Scientist: This site puts greasy side chains beside acidic ones, across helix, strand and loop. How does a nanobody cover the first without stranding the second? The target is an FeS cluster biogenesis domain-containing protein from Clostridia.

Target sequence: MKVIASREAIEYLKDYLKDKEKNAVRFQLCEVCCGTAEMEMVYDRQKDDDECYELEGIKFVASKDFSFLVGNVYIEKTEHGVDIKKNYNY

Starting nanobody: QVQLVETGGGLVQPGGSLKLSCAASGSTSSIDPMGWYRQAPGKQRELVATMDIGGNEISEDSVKGRFTISRDNAKNTVYLQMNSLKPEDTAVYYCNAVLTGERWRMYWGQGTQVTVSS

The two are predicted to dock like this:
Amino acid sequence: MKVIASREAIEYLKDYLKDKEKNAVRFQLCEVCCGTAEMEMVYDRQKDDDECYELEGIKFVASKDFSFLVGNVYIEKTEHGVDIKKNYNY
Amino acid sequence: QVQLVETGGGLVQPGGSLKLSCAASGSTSSIDPMGWYRQAPGKQRELVATMDIGGNEISEDSVKGRFTISRDNAKNTVYLQMNSLKPEDTAVYYCNAVLTGERWRMYWGQGTQVTVSS
Repeated sequence: MKVIASREAIEYLKDYLKDKEKNAVRFQLCEVCCGTAEMEMVYDRQKDDDECYELEGIKFVASKDFSFLVGNVYIEKTEHGVDIKKNYNY
Repeated sequence: QVQLVETGGGLVQPGGSLKLSCAASGSTSSIDPMGWYRQAPGKQRELVATMDIGGNEISEDSVKGRFTISRDNAKNTVYLQMNSLKPEDTAVYYCNAVLTGERWRMYWGQGTQVTVSS
């Protein structure tokens, strides 16, 4: 699991998380239906068995098995927050 | 839409071998990684092995040295060569794939039964 982000996304997350008890960004599975799932970002504490990727002091976490499925993530600033997009291998 | 089709399951004696195959079809231009999970009766689904498009892989310790994951990226197909099969390997084996690009999406196959019994 690797994370990159736009400058604006990094600044947004730093500001948003500075006062939070849940100060990590967790990638987790969101079950949809019919043998399909999506990935979501939630704010959480880092857990003992997490994989952690730090980007400019921001903690991005996932469980070990799920971290491999996350892959390489690009985070961009949106009008009202941040959004996730997986990068392709080149 | 992506669909995953598993083949290669069946009944085999202890010490035998099977090769599982899973082909992805549909909007498949951005699939990475692909892999295999299994679920034995009364147990939770567990990782067996998964491989990204670059050939990096992870696997459960109990199958290392016995199972080999490989993939054909041109065909969007993942394989699991299972050697030295044990009764403990009896499970439904599920193909798993992640669609990448603008929207991260994970897919499961319907599963294929593998039974290792005398």

Colleague: The structures and binding effects are all computed rather than measured, so they may be mistaken. Numbering is sequential along each chain, with no antibody scheme. Each mutation is made in the nanobody and compared with the baseline, the best design so far.

Scientist: After I58Y, in CDR2, how well is it predicted to bind?

Colleague: Probably better than before. Ile58 touches only the target's Phe68, while tyrosine also reaches Lys64 and Asp65. A broad ring with a polar tip plausibly suits this mixed patch, though contacts shift elsewhere too. I58Y joins the baseline.

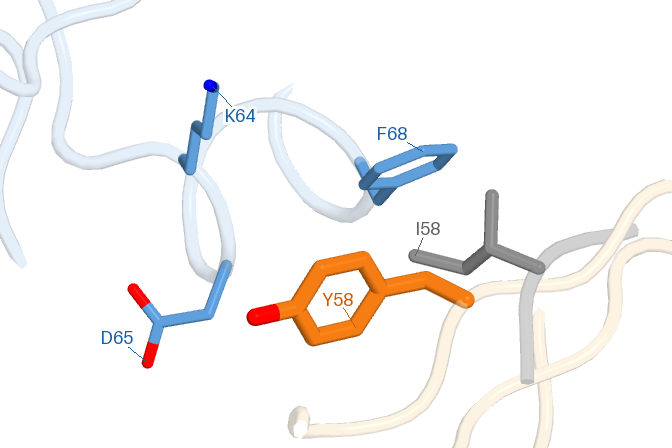
I58Y beside target Lys64, Asp65 and Phe68, with the old side chain gray, the new one orange and target residues blue. Dashes in these pictures mark polar contacts in a single prediction; the description keeps to bonds found in a majority of the models.

Scientist: Does L99D, in CDR3, help, hurt or do neither?

Colleague: The prediction is neutral. Neither leucine nor aspartate makes lasting contact with the target, so the baseline stays.

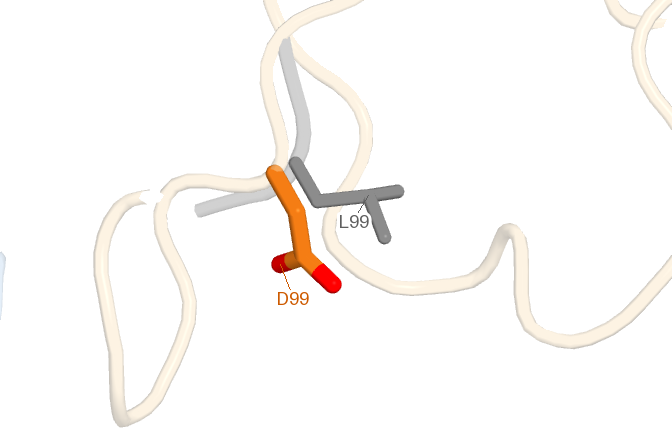
L99D, with no target residue near enough to draw.

Scientist: Is predicted binding preserved with P33H, in CDR1?

Colleague: Preserved and improved. Pro33 only grazes the target's Phe68 and Leu69. Histidine lies against both and hydrogen-bonds to the Phe68 backbone, which proline has no donor for. The binder's Asp32 also gains a hydrogen bond to target Asn89. P33H is carried forward.

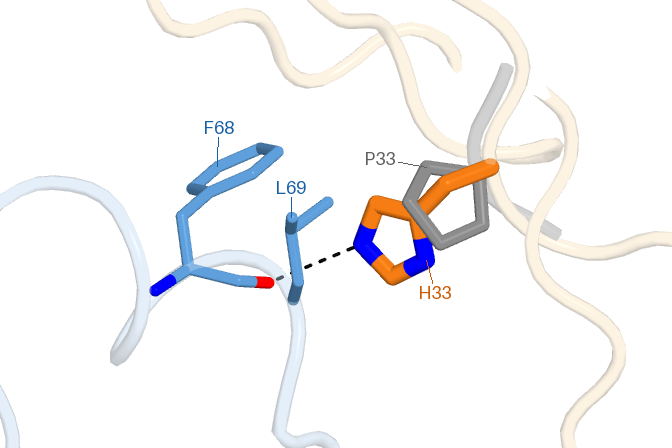
P33H with target Phe68 and Leu69.

Scientist: Does the CDR3 mutant W104M retain less affinity than the baseline?

Colleague: Yes, far less is predicted. Trp104 nestles among the target's Leu29, Glu38, Met39, Phe66 and Asn87 and hydrogen-bonds to the Leu69 backbone. The mutant has no reliable pose, so I can only infer that a slim, flexible methionine cannot replace the ring and its donor. Tryptophan stays.

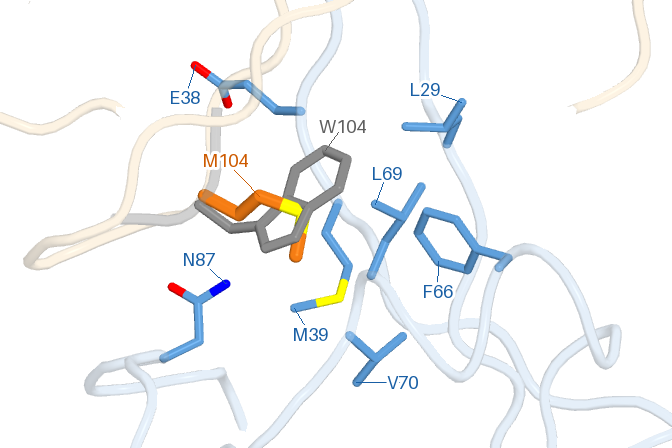
W104M amid target Leu29, Glu38, Met39, Phe66, Leu69, Val70 and Asn87.

Scientist: How should it bind after N56D, in CDR2?

Colleague: About as well as before, by prediction. Asparagine brushes the target's Phe68 and aspartate sits more firmly against it, but that is not enough to change the baseline.

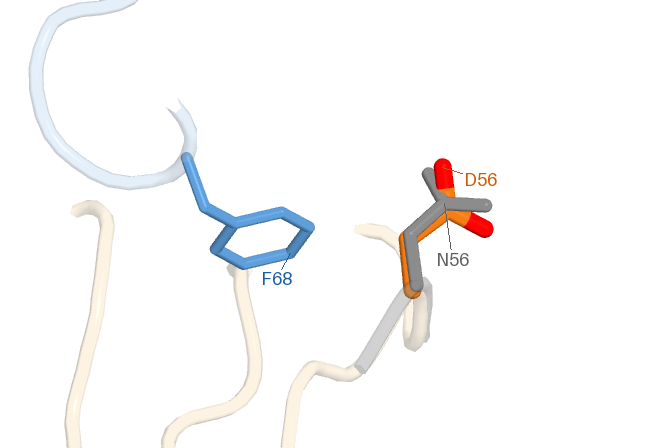
N56D next to target Phe68.

Scientist: How would you rate D32E, in CDR1?

Colleague: Neutral, as modelled. The longer acid still touches target Asn89 but loses the hydrogen bond, while the binder's Arg45 gains a salt bridge to target Glu31. The two may offset each other, and Asp32 remains.

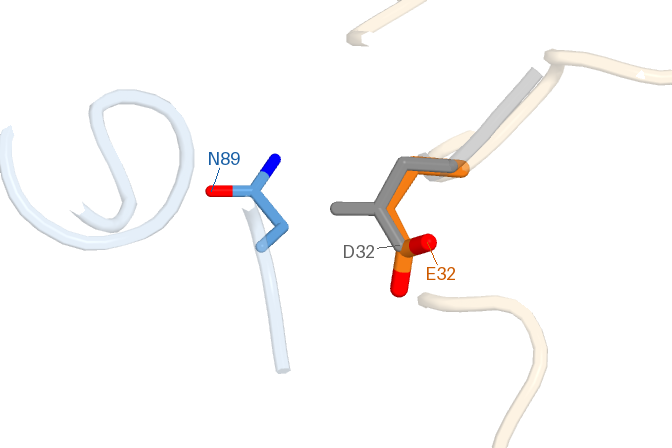
D32E next to target Asn89.

Scientist: Does binding survive G101Y, in CDR3?

Colleague: Yes, it is predicted to be essentially preserved. Glycine skims target Asn87, and tyrosine merely skims Asn87 and Asn89. The binder's Glu102 gains a backbone hydrogen bond to Asn87, but its Asp32 lets go of Asn89 and its Trp104 of Asn87. The mutation is not kept.

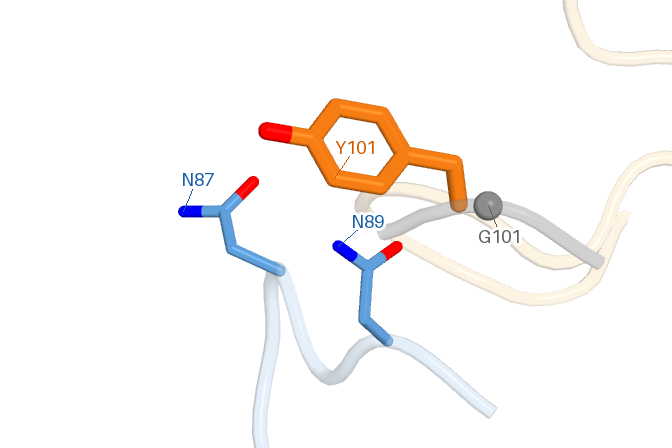
G101Y near target Asn87 and Asn89.

Scientist: Is less affinity expected for E57Y, in CDR2?

Colleague: No, about the same. Both side chains hardly reach the target's Phe68, so the added ring has little to lean on. Glu57 stays.

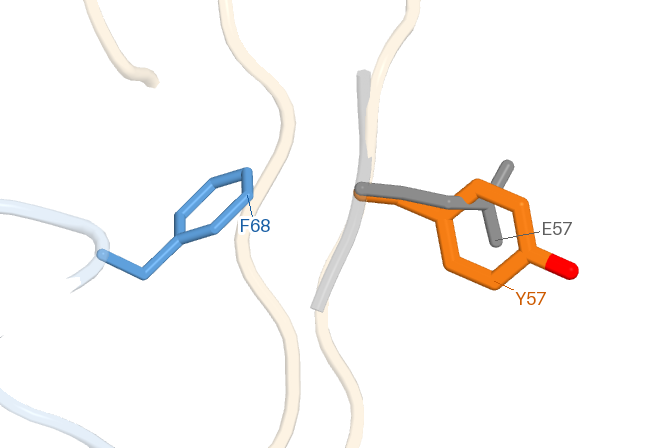
E57Y near target Phe68.

Scientist: And how well does it bind after T50S, also in CDR2?

Colleague: Better, according to the prediction. Threonine touches the target's Phe68 and Leu69, and serine only Phe68. The binder's Leu47 takes up Leu69 and its Arg45 pairs with target Glu31, while contacts with target Asn87 and Asn89 fall away. Dropping a methyl may let the framework settle closer. T50S enters the baseline.

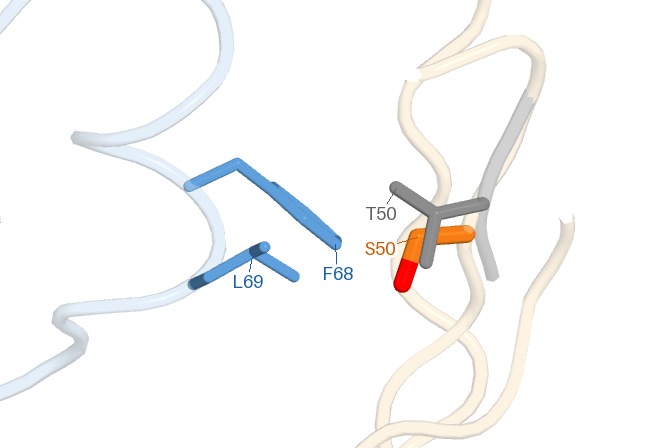
T50S with target Phe68 and Leu69.

Scientist: Does W104Y help or hurt, or is it neutral?

Colleague: It is predicted to hurt badly. Tyrosine keeps the hydrogen bond to the target's Leu69 backbone, still touches Glu38 and Met39, and adds contact with Lys86, but it loses Leu29 and Phe66. Taken with methionine, this suggests the pocket needs tryptophan's full double ring, so Trp104 stays.

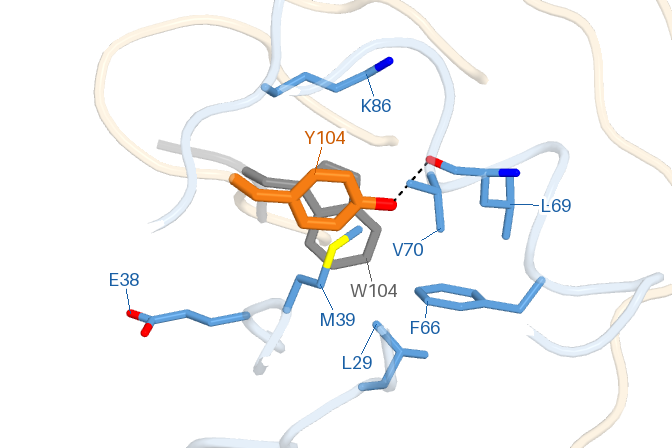
W104Y amid target Leu29, Glu38, Met39, Phe66, Leu69, Val70 and Lys86.

Scientist: Is binding preserved in the Y58R mutant?

Colleague: No, the prediction falls sharply. Arginine still touches the target's Phe68 and hydrogen-bonds to its Lys64 backbone, but leaves Asp65 without forming a salt bridge. The binder's Arg45, Leu47 and Tyr107 lose contacts too. A flexible cation seems a poor substitute for the ring, and Tyr58 remains.

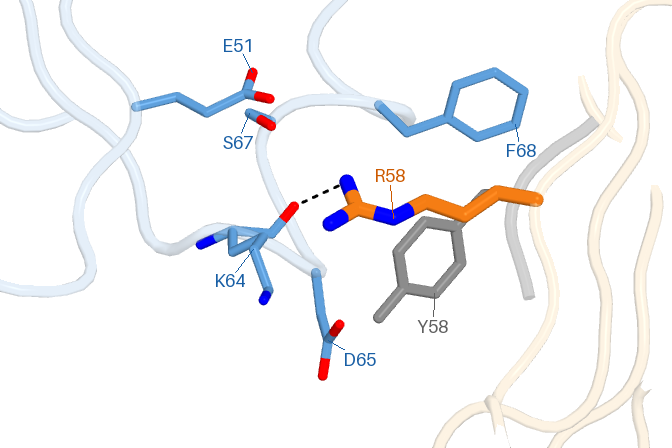
Y58R with target Glu51, Lys64, Asp65, Ser67 and Phe68.

Scientist: Does E57V retain less affinity than the baseline?

Colleague: No, the computed affinity is much the same. Valine, like glutamate, only grazes the target's Phe68. The binder's Asp32 regains its hydrogen bond to target Asn89 with no clear benefit, and the baseline stands.

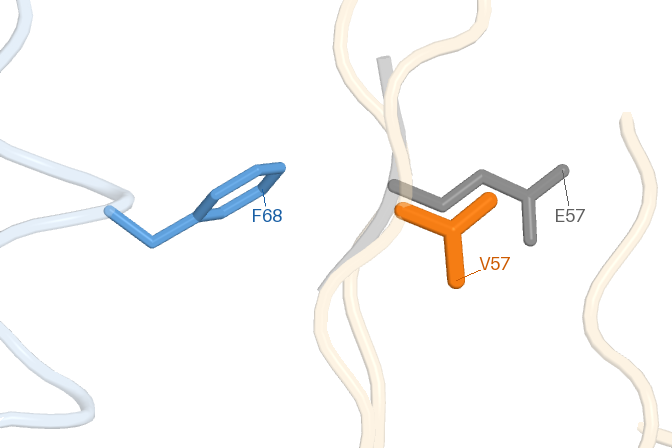
E57V near target Phe68.

Scientist: How does it bind after E57T?

Colleague: Again, about as well as before is the prediction. Threonine also scarcely meets the target's Phe68, and the binder's Lys64 comes near the target's own Lys64 without evident cost. Glu57 stays, though this position seems indifferent to side-chain chemistry.

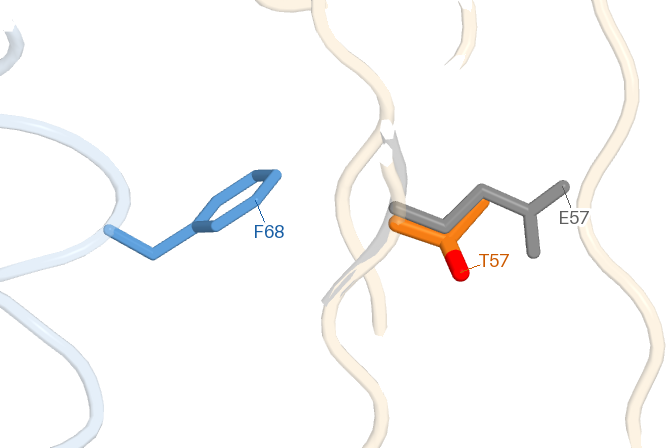
E57T near target Phe68.

Scientist: What is your rating for Y58L?

Colleague: It hurts a great deal in the model. Leucine touches the target's Asp65 and Phe68 just as tyrosine does, so those contacts alone don't explain it. Elsewhere, the binder's Arg45 and Trp108 lose target Glu31, and its Leu47 loses Leu69. Since tyrosine also outdoes isoleucine and arginine, its flat ring may help seat the whole binder. It stays.

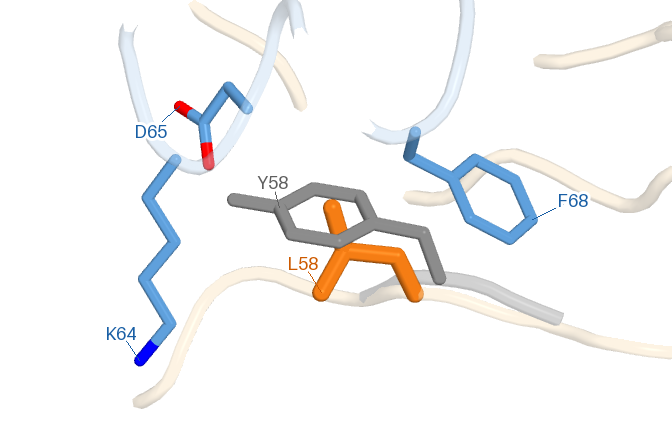
Y58L beside target Lys64, Asp65 and Phe68.

Scientist: Does predicted binding hold up with H33Y?

Colleague: Yes, essentially unchanged. Tyrosine likewise rests on the target's Phe68 and Leu69 and hydrogen-bonds to the Phe68 backbone. Its extra bond to Asn89 brings no clear gain. His33 remains, though either polar ring appears to serve.

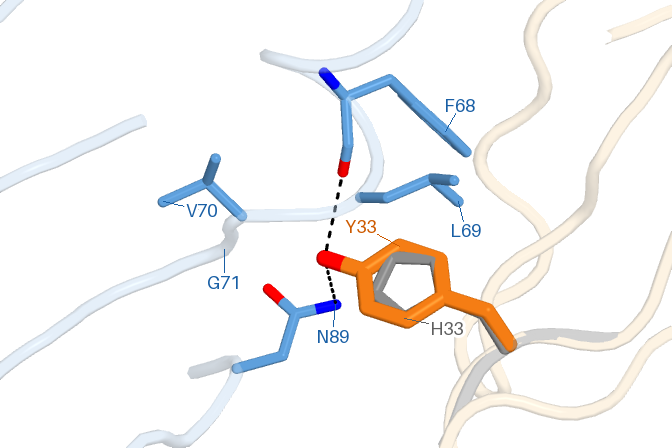
H33Y with target Phe68, Leu69, Val70, Gly71 and Asn89.

Scientist: Does M106I, in CDR3, retain less affinity?

Colleague: Yes, much less is expected. Both residues make a backbone hydrogen bond with target Ala37, but methionine reaches Leu29, whereas isoleucine leans on Ala37 instead. The binder's Arg45 and Trp108 also lose target Glu31. The shorter, branched side chain probably fits poorly, so Met106 stays.

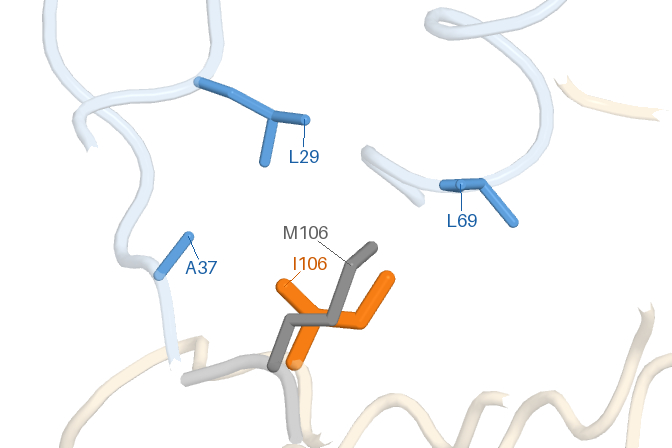
M106I with target Leu29, Ala37 and Leu69.

Scientist: After R105H, in CDR3, how well does it bind?

Colleague: Less well, the prediction says. Arginine forms a salt bridge with target Glu38, while histidine merely touches it. Being shorter and mostly uncharged, histidine likely cannot satisfy that acid. Arg105 is retained.

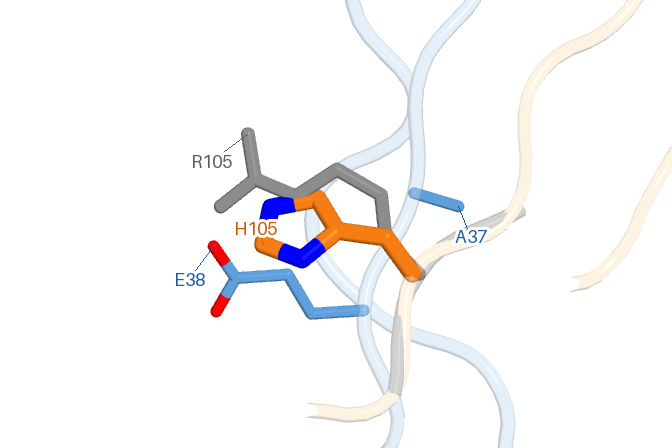
R105H with target Ala37 and Glu38.

Scientist: Which design comes out best overall?

Colleague: The one carrying I58Y, P33H and T50S. It is predicted to bind far better than the starting nanobody, with moderate confidence in the modelled interface.

Final nanobody: QVQLVETGGGLVQPGGSLKLSCAASGSTSSIDHMGWYRQAPGKQRELVASMDIGGNEYSEDSVKGRFTISRDNAKNTVYLQMNSLKPEDTAVYYCNAVLTGERWRMYWGQGTQVTVSS

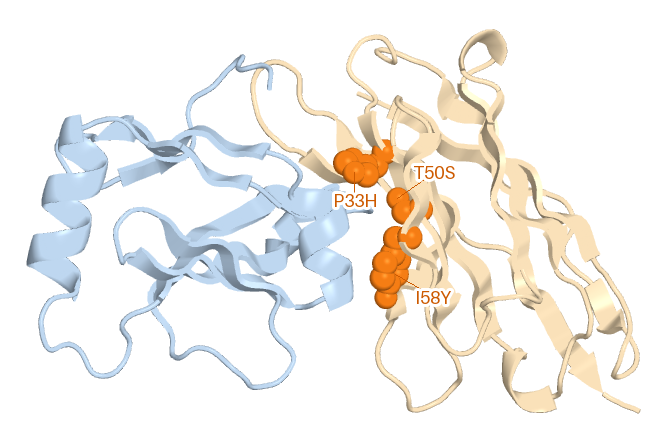
The final complex, target pale blue and binder pale orange, with side chains that differ from the start as orange spheres.

Scientist: So what does this target want from a binder?

Colleague: In CDR3, the predictions favor Trp104 filling the pocket at the target's Leu29, Met39, Phe66 and Leu69, an unbranched Met106 reaching Leu29, and a positive Arg105 facing Glu38. Around the target's Phe68, they favor binder tyrosine at 58, a hydrogen-bonding ring at 33 and a small serine at 50. The modelled interface also uses backbone bonds from binder Met106 and Trp108 to target Ala37 and Gly35, and a salt bridge from binder Arg45 to target Glu31.

The mutations tried at binder positions 32, 56, 57, 99 and 101 make little predicted difference. The predictions argue against shrinking Trp104, replacing the ring at 58 with an aliphatic or charged chain, branching at 106, or giving up the charge at 105.